# Designing a minibinder against a pyridoxamine 5'-phosphate oxidase domain protein

The target is a pyridoxamine 5'-phosphate oxidase N-terminal domain-containing protein from the Terrabacteria group, and the sequence shown may be just one domain of it.

Target sequence: MGEFDARARFGRASVARLATVSPGGQPHLVPVVFALAQGPDADHDADPDVVYTAVDAKPKTTRRLRRLANIDANPQVSLLADHYADDWTRLWWVRADGLATIHRDGPALDTGYRLLRAKYPQYQSVPLDGPVIAIAVRRWSGWAP

The starting minibinder has 92 residues: SEATREGFEAMLKEVENEKDRERLSRILANAANASPEEKSEAARILRDTFFQREPGDDPMPDAEVFRSLAGWKGNDKIRAGGQALVELFVLN

Modelled complex:
């Protein structure tokens, strides 16, 4: 393989950092586990890549986590996955920039849960019952030496 | 204004703790003259009512509580109350 495939590298990463922005402009970063659903083409207008991540929110409450409140105010988000090694020829990073929507029922929730359970066996014993953030990716950026 | 009053009523309806609801009601009844301590108490009560703290995070800063309510989706009255509190407690 002579070519860096940013989407594939991101999809295989175990953790990304989710960036949201508060209503007052304060950046907020949290680590997330996630699953990537690749669209059939590079045409993001018709069928974008979607990143799914779930949050642990108490069922049947109107209370919102900061990341959810931030997305309500500004749906623009970024996700970063990266790799550091002391051998700097092995460094890389990939960033997805996109628009987030929050799902508490429906097909995006079901898809997110299915993909997260497929990627993380830990969800066989850890509850997966909170809202799903679906991020329609608008731009991929990446770098490797 | 009437939108502000309805917004404050909608916020108060969500407060489950009776002492907190009574305290917030008194603060909101005279919001234009609220002291720094009263603004901070209002933020605490509204934070506890409308937001869930992330494990390991500090509490949402007071101004961010009001600004997040000012952008509240899914309830126009709560949003109107939040907008009023941004004007009264954050911008002044």
């Amino acid at each position: 393989m002579g070519e860096f495939d940013a989407r594939a590298r991101f999809g295989r990463a175990s953790v990304a950092r989710l960036a949201t922005v508060s209503p007052g402009g304060q950046p907020h970063l949290v680590p997330v586990v996630f699953a990537l659903a690749q669209g059939p083409d590079a045409d993001h207008d018709a069928d974008p890549d979607v990143v799914y991540t779930a949050v642990d929110a108490k069922p049947k409450t109107t209370r919102r986590l900061r990341r959810l409140a931030n997305i309500d105010a500004n749906p623009q988000v970024s996700l970063l996955a990266d790799h550091y090694a002391d051998d700097w020829t092995r460094l890389w990073w990939v960033r997805a920039d996109g628009l987030a929507t929050i799902h508490r029922d429906g097909p995006a929730l079901d898809t997110g849960y299915r993909l997260l359970r497929a990627k993380y066996p830990q969800y066989q014993s850890v509850p997966l019952d909170g809202p799903v953030i679906a991020i329609a990716v608008r731009r991929w950026s990446g770098w490797a030496p | 204004s009437e939108a502000t009053r309805e917004g404050f009523e909608a916020m108060l309806k969500e407060v489950e703790n009776e002492k907190d609801r009574e305290r917030l009601s008194r603060i909101l009844a005279n919001a234009a003259n609220a002291s720094p301590e009263e603004k901070s108490e209002a933020a605490r009560i509204l934070r506890d009512t409308f937001f869930q703290r992330e494990p390991g995070d500090d509490p949402m800063p007071d101004a961010e509580v009001f600004r997040s309510l000012a952008g509240w989706k899914g309830n126009d009255k709560i949003r109107a109350g939040g907008q009023a509190l941004v004007e009264l407690f954050v911008l002044n």

The site on the target has two parts. One is a loop with its flanking strands, including Ser22, Pro23, Gly24, Gln26 and His28. The other runs from Lys60 through a positively charged loop into a helical region containing Arg66, Arg67, Ala69, Asp72 and Ala73.

All structures and outcomes here come from computation, and none from experiment. Each variant makes one change to the binder and is compared with the reference, the best design up to that point.

## 1. What does arginine do in place of Phe51?

Phe51, in a binder loop, rests against the target's Ala69. The change brings a large predicted loss, and the starting design remains the reference. The variant cannot be placed reliably on the target, so its contacts are unknown. Trading a hydrophobic ring for a positive charge probably suits this arginine-rich surface poorly.

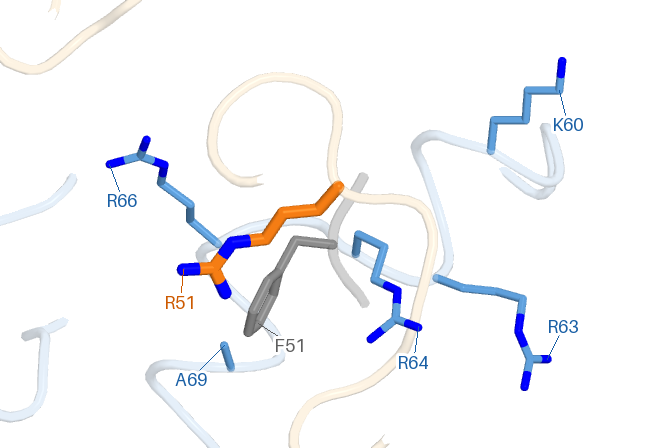
Arginine (orange) in place of binder Phe51 (gray), with target residues including Arg64, Arg66 and Ala69 (blue). Dashes in these pictures mark polar contacts in a single prediction; some don't hold up in repeat predictions, and the text doesn't count them.

## 2. How does arginine fare in place of Phe50?

Phe50, in the binder's third helix, shares a backbone-to-backbone hydrogen bond with target Arg64. Predicted binding is reduced, so phenylalanine stays. The modelled complex is too uncertain to show new contacts. Since arginine has the same backbone groups, the cause presumably lies in the side chain.

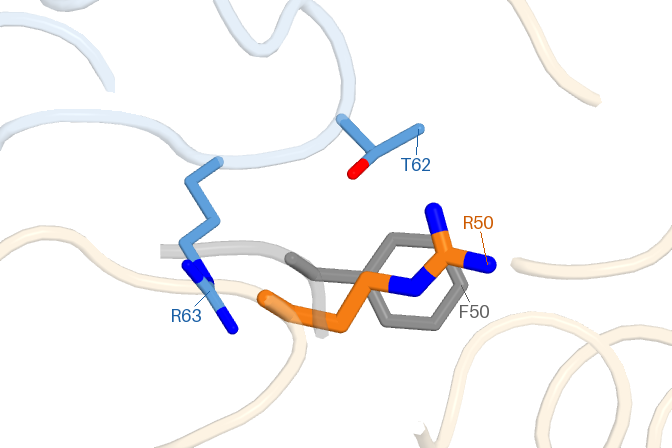
Arginine in place of binder Phe50, with target Thr62 and Arg63.

## 3. What happens with aspartate in place of Glu64?

From the binder's fourth helix, Glu64 hydrogen-bonds to target Ser22 and the backbone of Gly24. The change is predicted to be helpful, and this variant becomes the reference. Asp64 keeps both bonds and also lies against target Pro23, while binder Arg67 gains contact with target Gly24. Aspartate carries the same charge on a side chain one carbon shorter, which may let the helix settle closer to this loop.

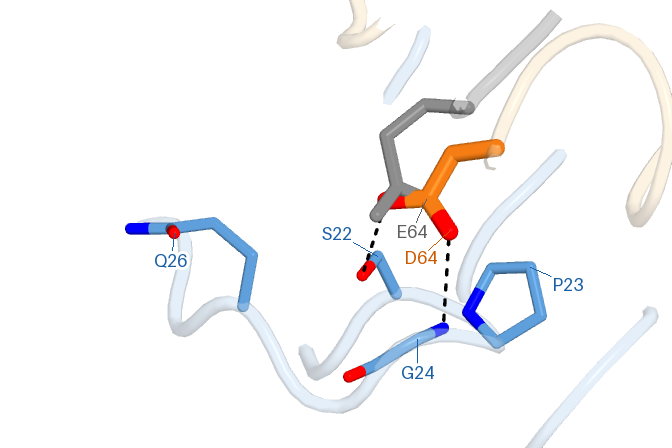
Aspartate in place of binder Glu64, with target Ser22, Pro23, Gly24 and Gln26.

## 4. What comes of glutamate in place of Asp57?

The binder's loop residue Asp57 forms a hydrogen bond with target His28. Predicted binding is essentially unchanged, and the reference stands. Glu57 makes the same bond, suggesting that the loop can accommodate either length of acidic side chain.

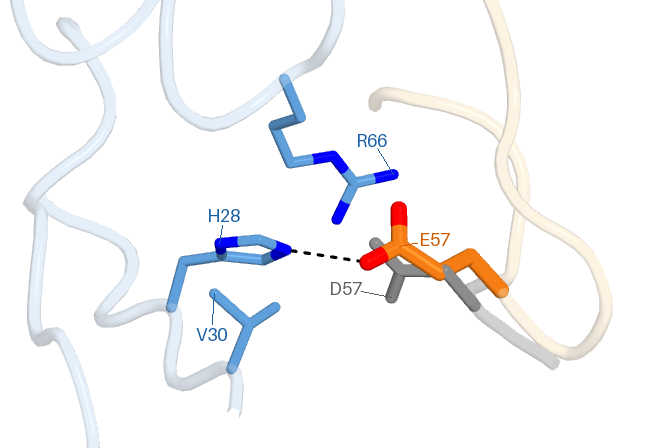
Glutamate in place of binder Asp57, with target His28, Val30 and Arg66.

## 5. What does asparagine do in place of Asp64?

Asp64, in the binder's fourth helix, bonds to target Ser22 and Gly24 and touches Pro23 between them. The predicted loss is large, and aspartate is retained. No dependable arrangement of the complex emerges. Asparagine is similar in size but neutral, with an NH2 donor replacing one acceptor oxygen, so the target loop may need a charged group that accepts hydrogen bonds at both oxygens.

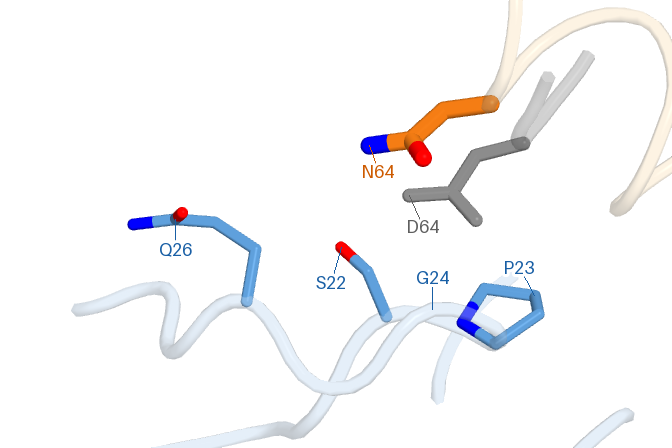
Asparagine in place of binder Asp64, with target Ser22, Pro23, Gly24 and Gln26.

## 6. How does valine fare in place of Phe50?

Phe50 links the binder's third helix to target Arg64 through their backbones. Valine is predicted to be harmful and is not kept. The backbone bond survives, so the contacts do not explain the loss. With both arginine and valine falling short, the large aromatic ring may supply packing that neither can replace.

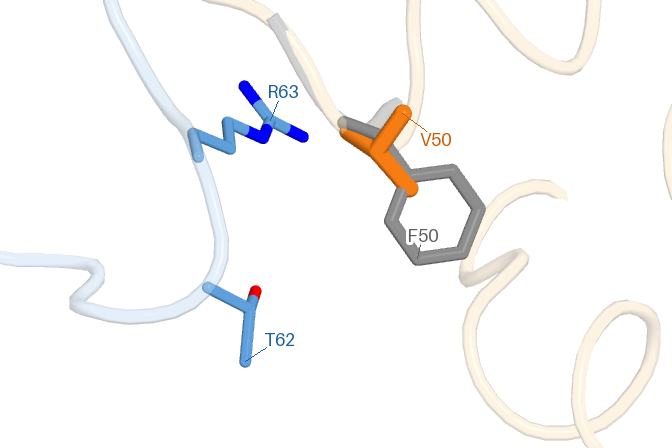
Valine in place of binder Phe50, with target Thr62 and Arg63.

## 7. What happens with tryptophan in place of Arg67?

The binder's Arg67, in the fourth helix, lies against target Pro23 and Gly24. The result is a predicted loss, leaving the reference as it is. Trp67 touches only Pro23, and binder Asp64 loses its own contact with that proline. A rigid double ring may follow this loop less closely than a flexible arginine does.

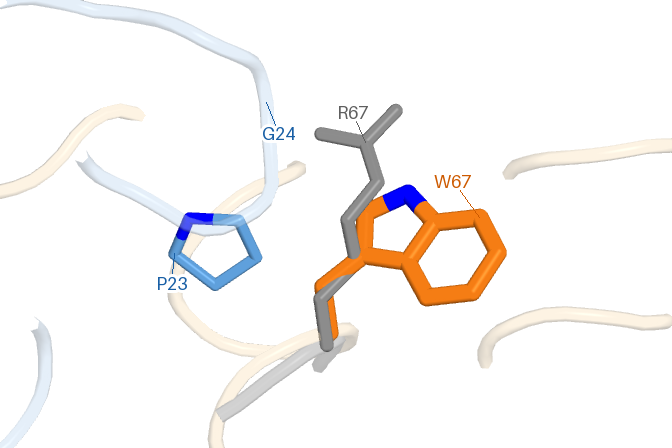
Tryptophan in place of binder Arg67, with target Pro23 and Gly24.

## 8. What is the effect of glutamate in place of Gln52?

Gln52, in a binder loop, touches target Arg63 and Leu65 and pairs its backbone with that of Arg64. The change is predicted to be harmless but offers no advantage, so glutamine stays. Glu52 keeps the backbone bond and the Leu65 contact, though not the one with Arg63. It forms no salt bridge, which may be why the added negative charge earns nothing.

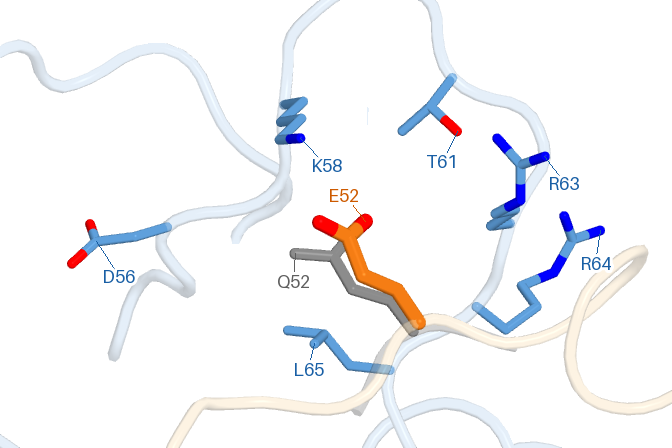
Glutamate in place of binder Gln52, with target residues including Arg63, Arg64 and Leu65.

## 9. What comes of alanine in place of Gly71?

Gly71, in the binder's fourth helix, has no lasting contact with the target. Predicted binding is improved, and Ala71 joins Asp64 in the reference. The alanine meets target Ala73. This small hydrophobic contact could account for the gain, as could alanine's greater tendency to form a helix.

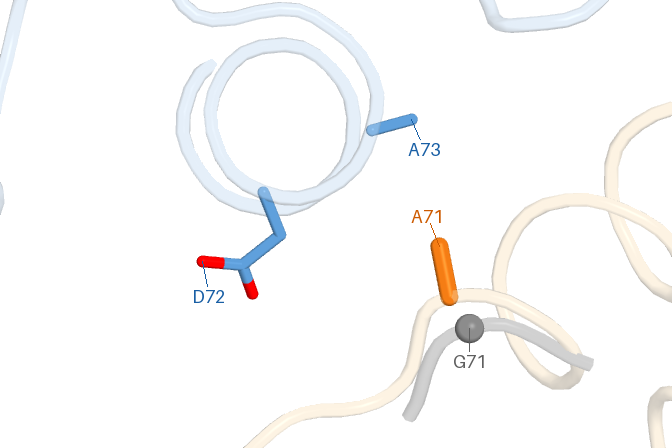
Alanine in place of binder Gly71, with target Asp72 and Ala73.

## 10. What does tyrosine do in place of Pro61?

Pro61 sits in a binder loop and only grazes target Arg66. The change is predicted to be very harmful and is dropped. Tyr61 reaches target Gln26, but binder Asp64 loses contact with target Pro23, and binder Arg67 with target Gly24. Proline's constrained backbone probably helps position the fourth helix that follows it.

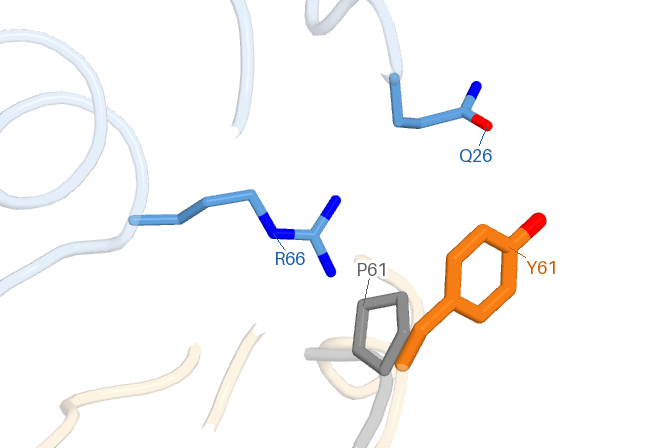
Tyrosine in place of binder Pro61, with target Gln26 and Arg66.

## 11. How does leucine fare in place of Asp64?

Asp64 ties the binder's fourth helix to target Ser22 and Gly24 by hydrogen bonds and rests on Pro23. Predicted binding is sharply reduced, so the reference holds. Leu64 touches target Ser22, Pro23 and Arg66, but its side chain cannot hydrogen-bond. Binder Pro59 and Met60 also lose their contacts with target Arg66, and binder Arg67 leaves target Gly24. Hydrophobic contact appears to be a poor substitute for the carboxylate here.

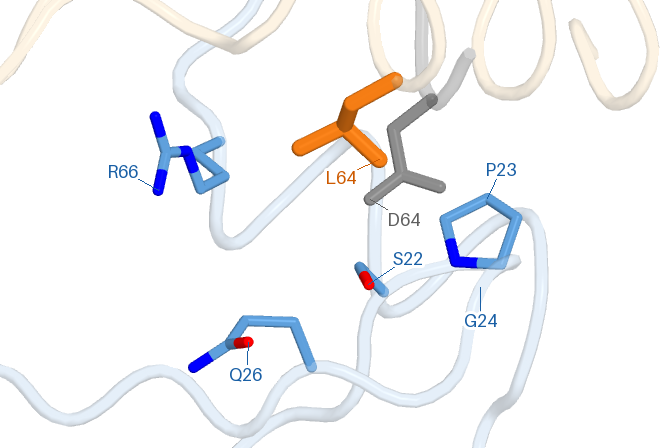
Leucine in place of binder Asp64, with target residues including Ser22, Pro23, Gly24 and Arg66.

## 12. What happens with valine in place of Thr4?

Thr4, in the binder's first helix, makes no consistent contact with the target. There is no clear predicted gain or loss, and threonine remains. Val4 does not engage the target either, so exchanging a hydroxyl for a methyl group here probably has little bearing on the interface.

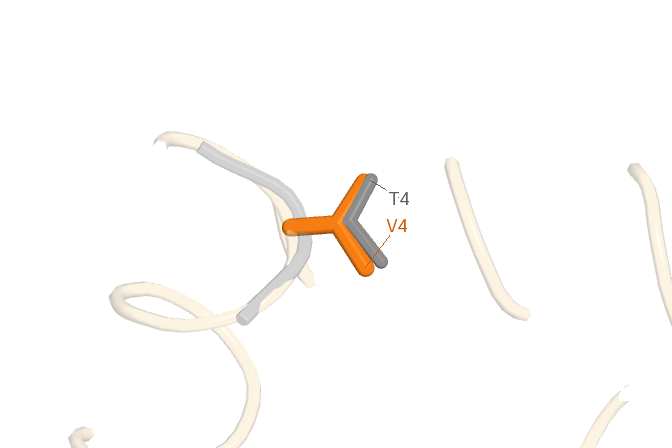
Valine in place of binder Thr4, with no target residue near enough to show.

## 13. What is the effect of tyrosine in place of Ala71?

Ala71, in the binder's fourth helix, contacts target Ala73. The change yields a predicted gain, and the reference now carries Tyr71 with Asp64. Tyrosine keeps the Ala73 contact and extends to target Pro23, bridging the two parts of the site. The progression from glycine through alanine to tyrosine suggests that covering more of this nonpolar surface is favorable.

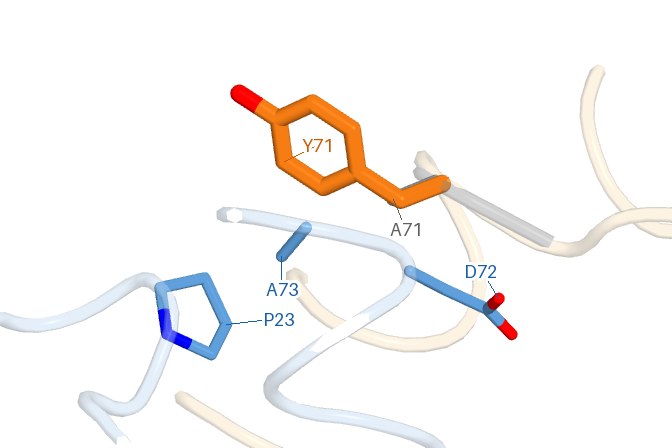
Tyrosine in place of binder Ala71, with target Pro23, Asp72 and Ala73.

## 14. What comes of proline in place of Asp57?

Asp57 reaches from a binder loop to hydrogen-bond with target His28. A large predicted loss follows, and aspartate stays. Pro57 has no stable target contact. Elsewhere, binder Glu54 now touches target Arg66 and bonds to its backbone, while binder Phe51 loses contact with target Arg64. Unlike glutamate, proline gives up the His28 bond and restricts the backbone, which may reshape the loop.

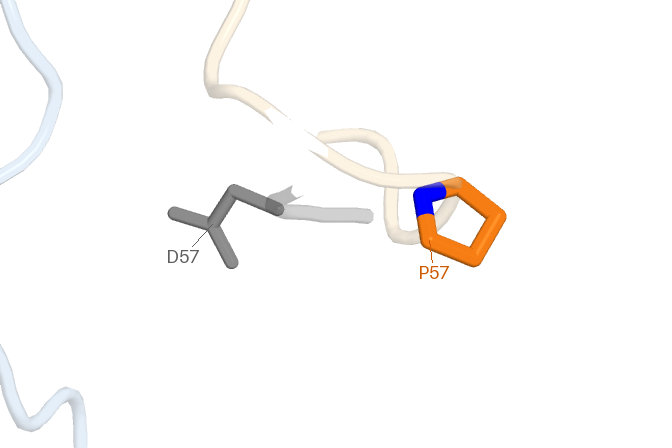
Proline in place of binder Asp57, with the earlier binder overlaid on the new pose and no target residue near enough to show.

## 15. What does alanine do in place of Asp48?

Asp48, in the binder's third helix, uses its backbone to hydrogen-bond with target Arg63. Predicted binding stays about the same, and the change is not adopted. Ala48 only brushes Arg63, but binder Gln52 gains a bond to that arginine's backbone and a contact with target Arg64. These may offset what is lost, and the acidic side chain seems dispensable.

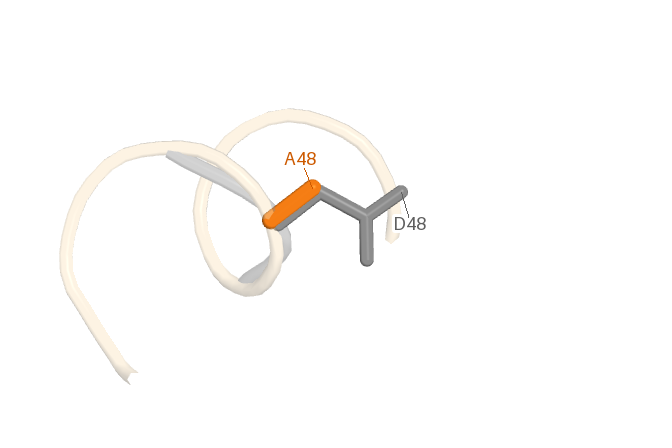
Alanine in place of binder Asp48, with no target residue close enough to draw.

## 16. How does histidine fare in place of Arg67?

Binder Arg67 spans target Pro23 and Gly24 from the fourth helix. Histidine is predicted to be harmful, so arginine is kept. His67 touches only Pro23, and binder Tyr71 loses contact with that proline, although binder Asp57 gains a salt bridge to target Arg66. As with tryptophan, a ring seems to miss Gly24 and disturb a neighbor's fit.

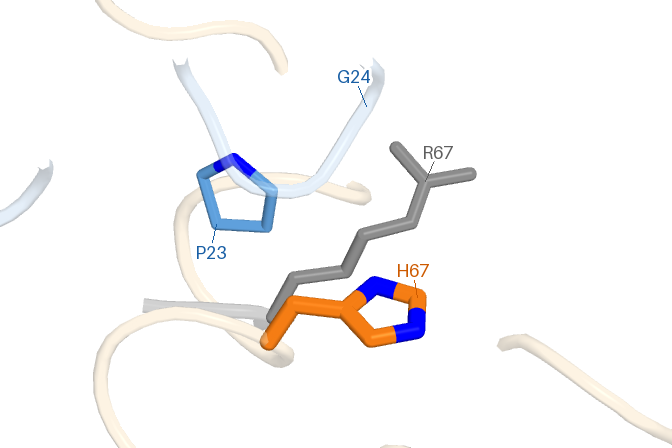
Histidine in place of binder Arg67, with target Pro23 and Gly24.

## 17. What happens with asparagine in place of Asp64 when Tyr71 is present?

In the binder's fourth helix, Asp64 still bonds to target Ser22 and Gly24 and lies against Pro23. Predicted binding is again greatly reduced, and the reference is retained. Asn64 makes only glancing contact with Ser22 and Gly24. Binder Met60 also parts from target Arg66, and binder Arg67 from target Gly24. Together with the leucine variant, this points to a need for the carboxylate itself.

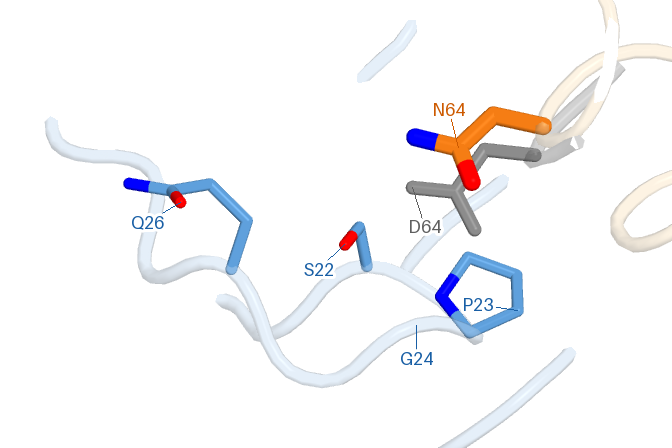
Asparagine in place of binder Asp64, shown with target Ser22, Pro23, Gly24 and Gln26.

## 18. What is the effect of serine in place of Glu14?

Glu14, in the binder's first helix, leans on target Thr62. The change is predicted to be harmless, with no clear gain, and is not carried forward. Ser14 has no persistent target contact, and binder Trp72 also loses touch with Thr62. Both contacts therefore seem to contribute little.

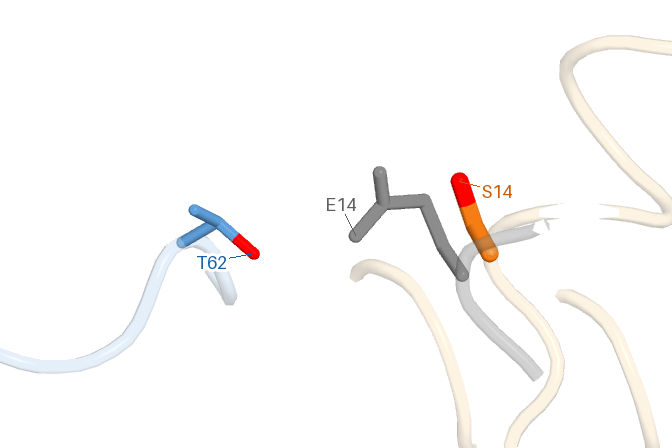
Serine in place of binder Glu14, with target Thr62.

## The best design and what the target wants

The best design overall is variant 13, with aspartate in place of Glu64 and tyrosine in place of Gly71. It shows a large predicted gain over the start, and its interface is modelled with confidence.

Final sequence: SEATREGFEAMLKEVENEKDRERLSRILANAANASPEEKSEAARILRDTFFQREPGDDPMPDADVFRSLAYWKGNDKIRAGGQALVELFVLN

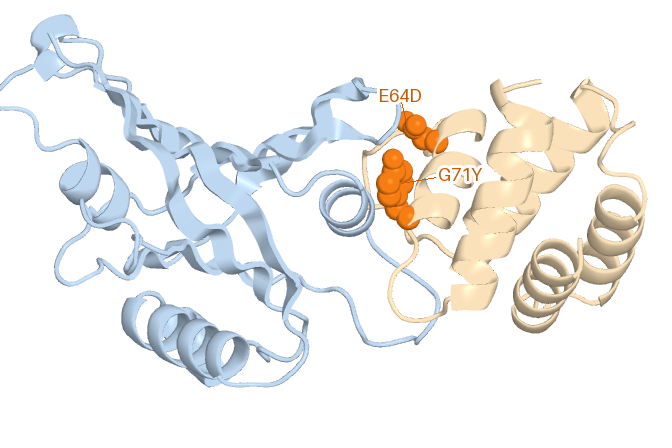
The whole final complex, with the target pale blue, the binder pale orange and the side chains that differ from the start as orange spheres.

At the target's Ser22 to Gly24 segment, the predictions favor a carboxylate at binder position 64, with aspartate ahead of glutamate and both asparagine and leucine far behind aspartate. They prefer flexible arginine to tryptophan or histidine at binder position 67. At binder position 71 they favor tyrosine, which is large enough to reach both Pro23 and Ala73 on the target.

Along the target's arginine-rich stretch, much of the modelled hydrogen bonding uses the binder's backbone: Phe50, Gln52 and Lys73 bond to target Arg64, and binder Asp58 and Pro59 to target Arg66. Binder Glu16 and Glu54 add salt bridges to target Lys60 and Arg67, respectively, though no variant tests them. The favored binder side chains are phenylalanine at 50 and 51, proline at 61, and either acid at 57 to bond with target His28.

The changes tried at binder positions 4, 14, 48 and 52 make little predicted difference. The predictions favor avoiding arginine at 50 or 51, valine at 50, proline at 57, tyrosine at 61 and a neutral replacement for the acid at 64.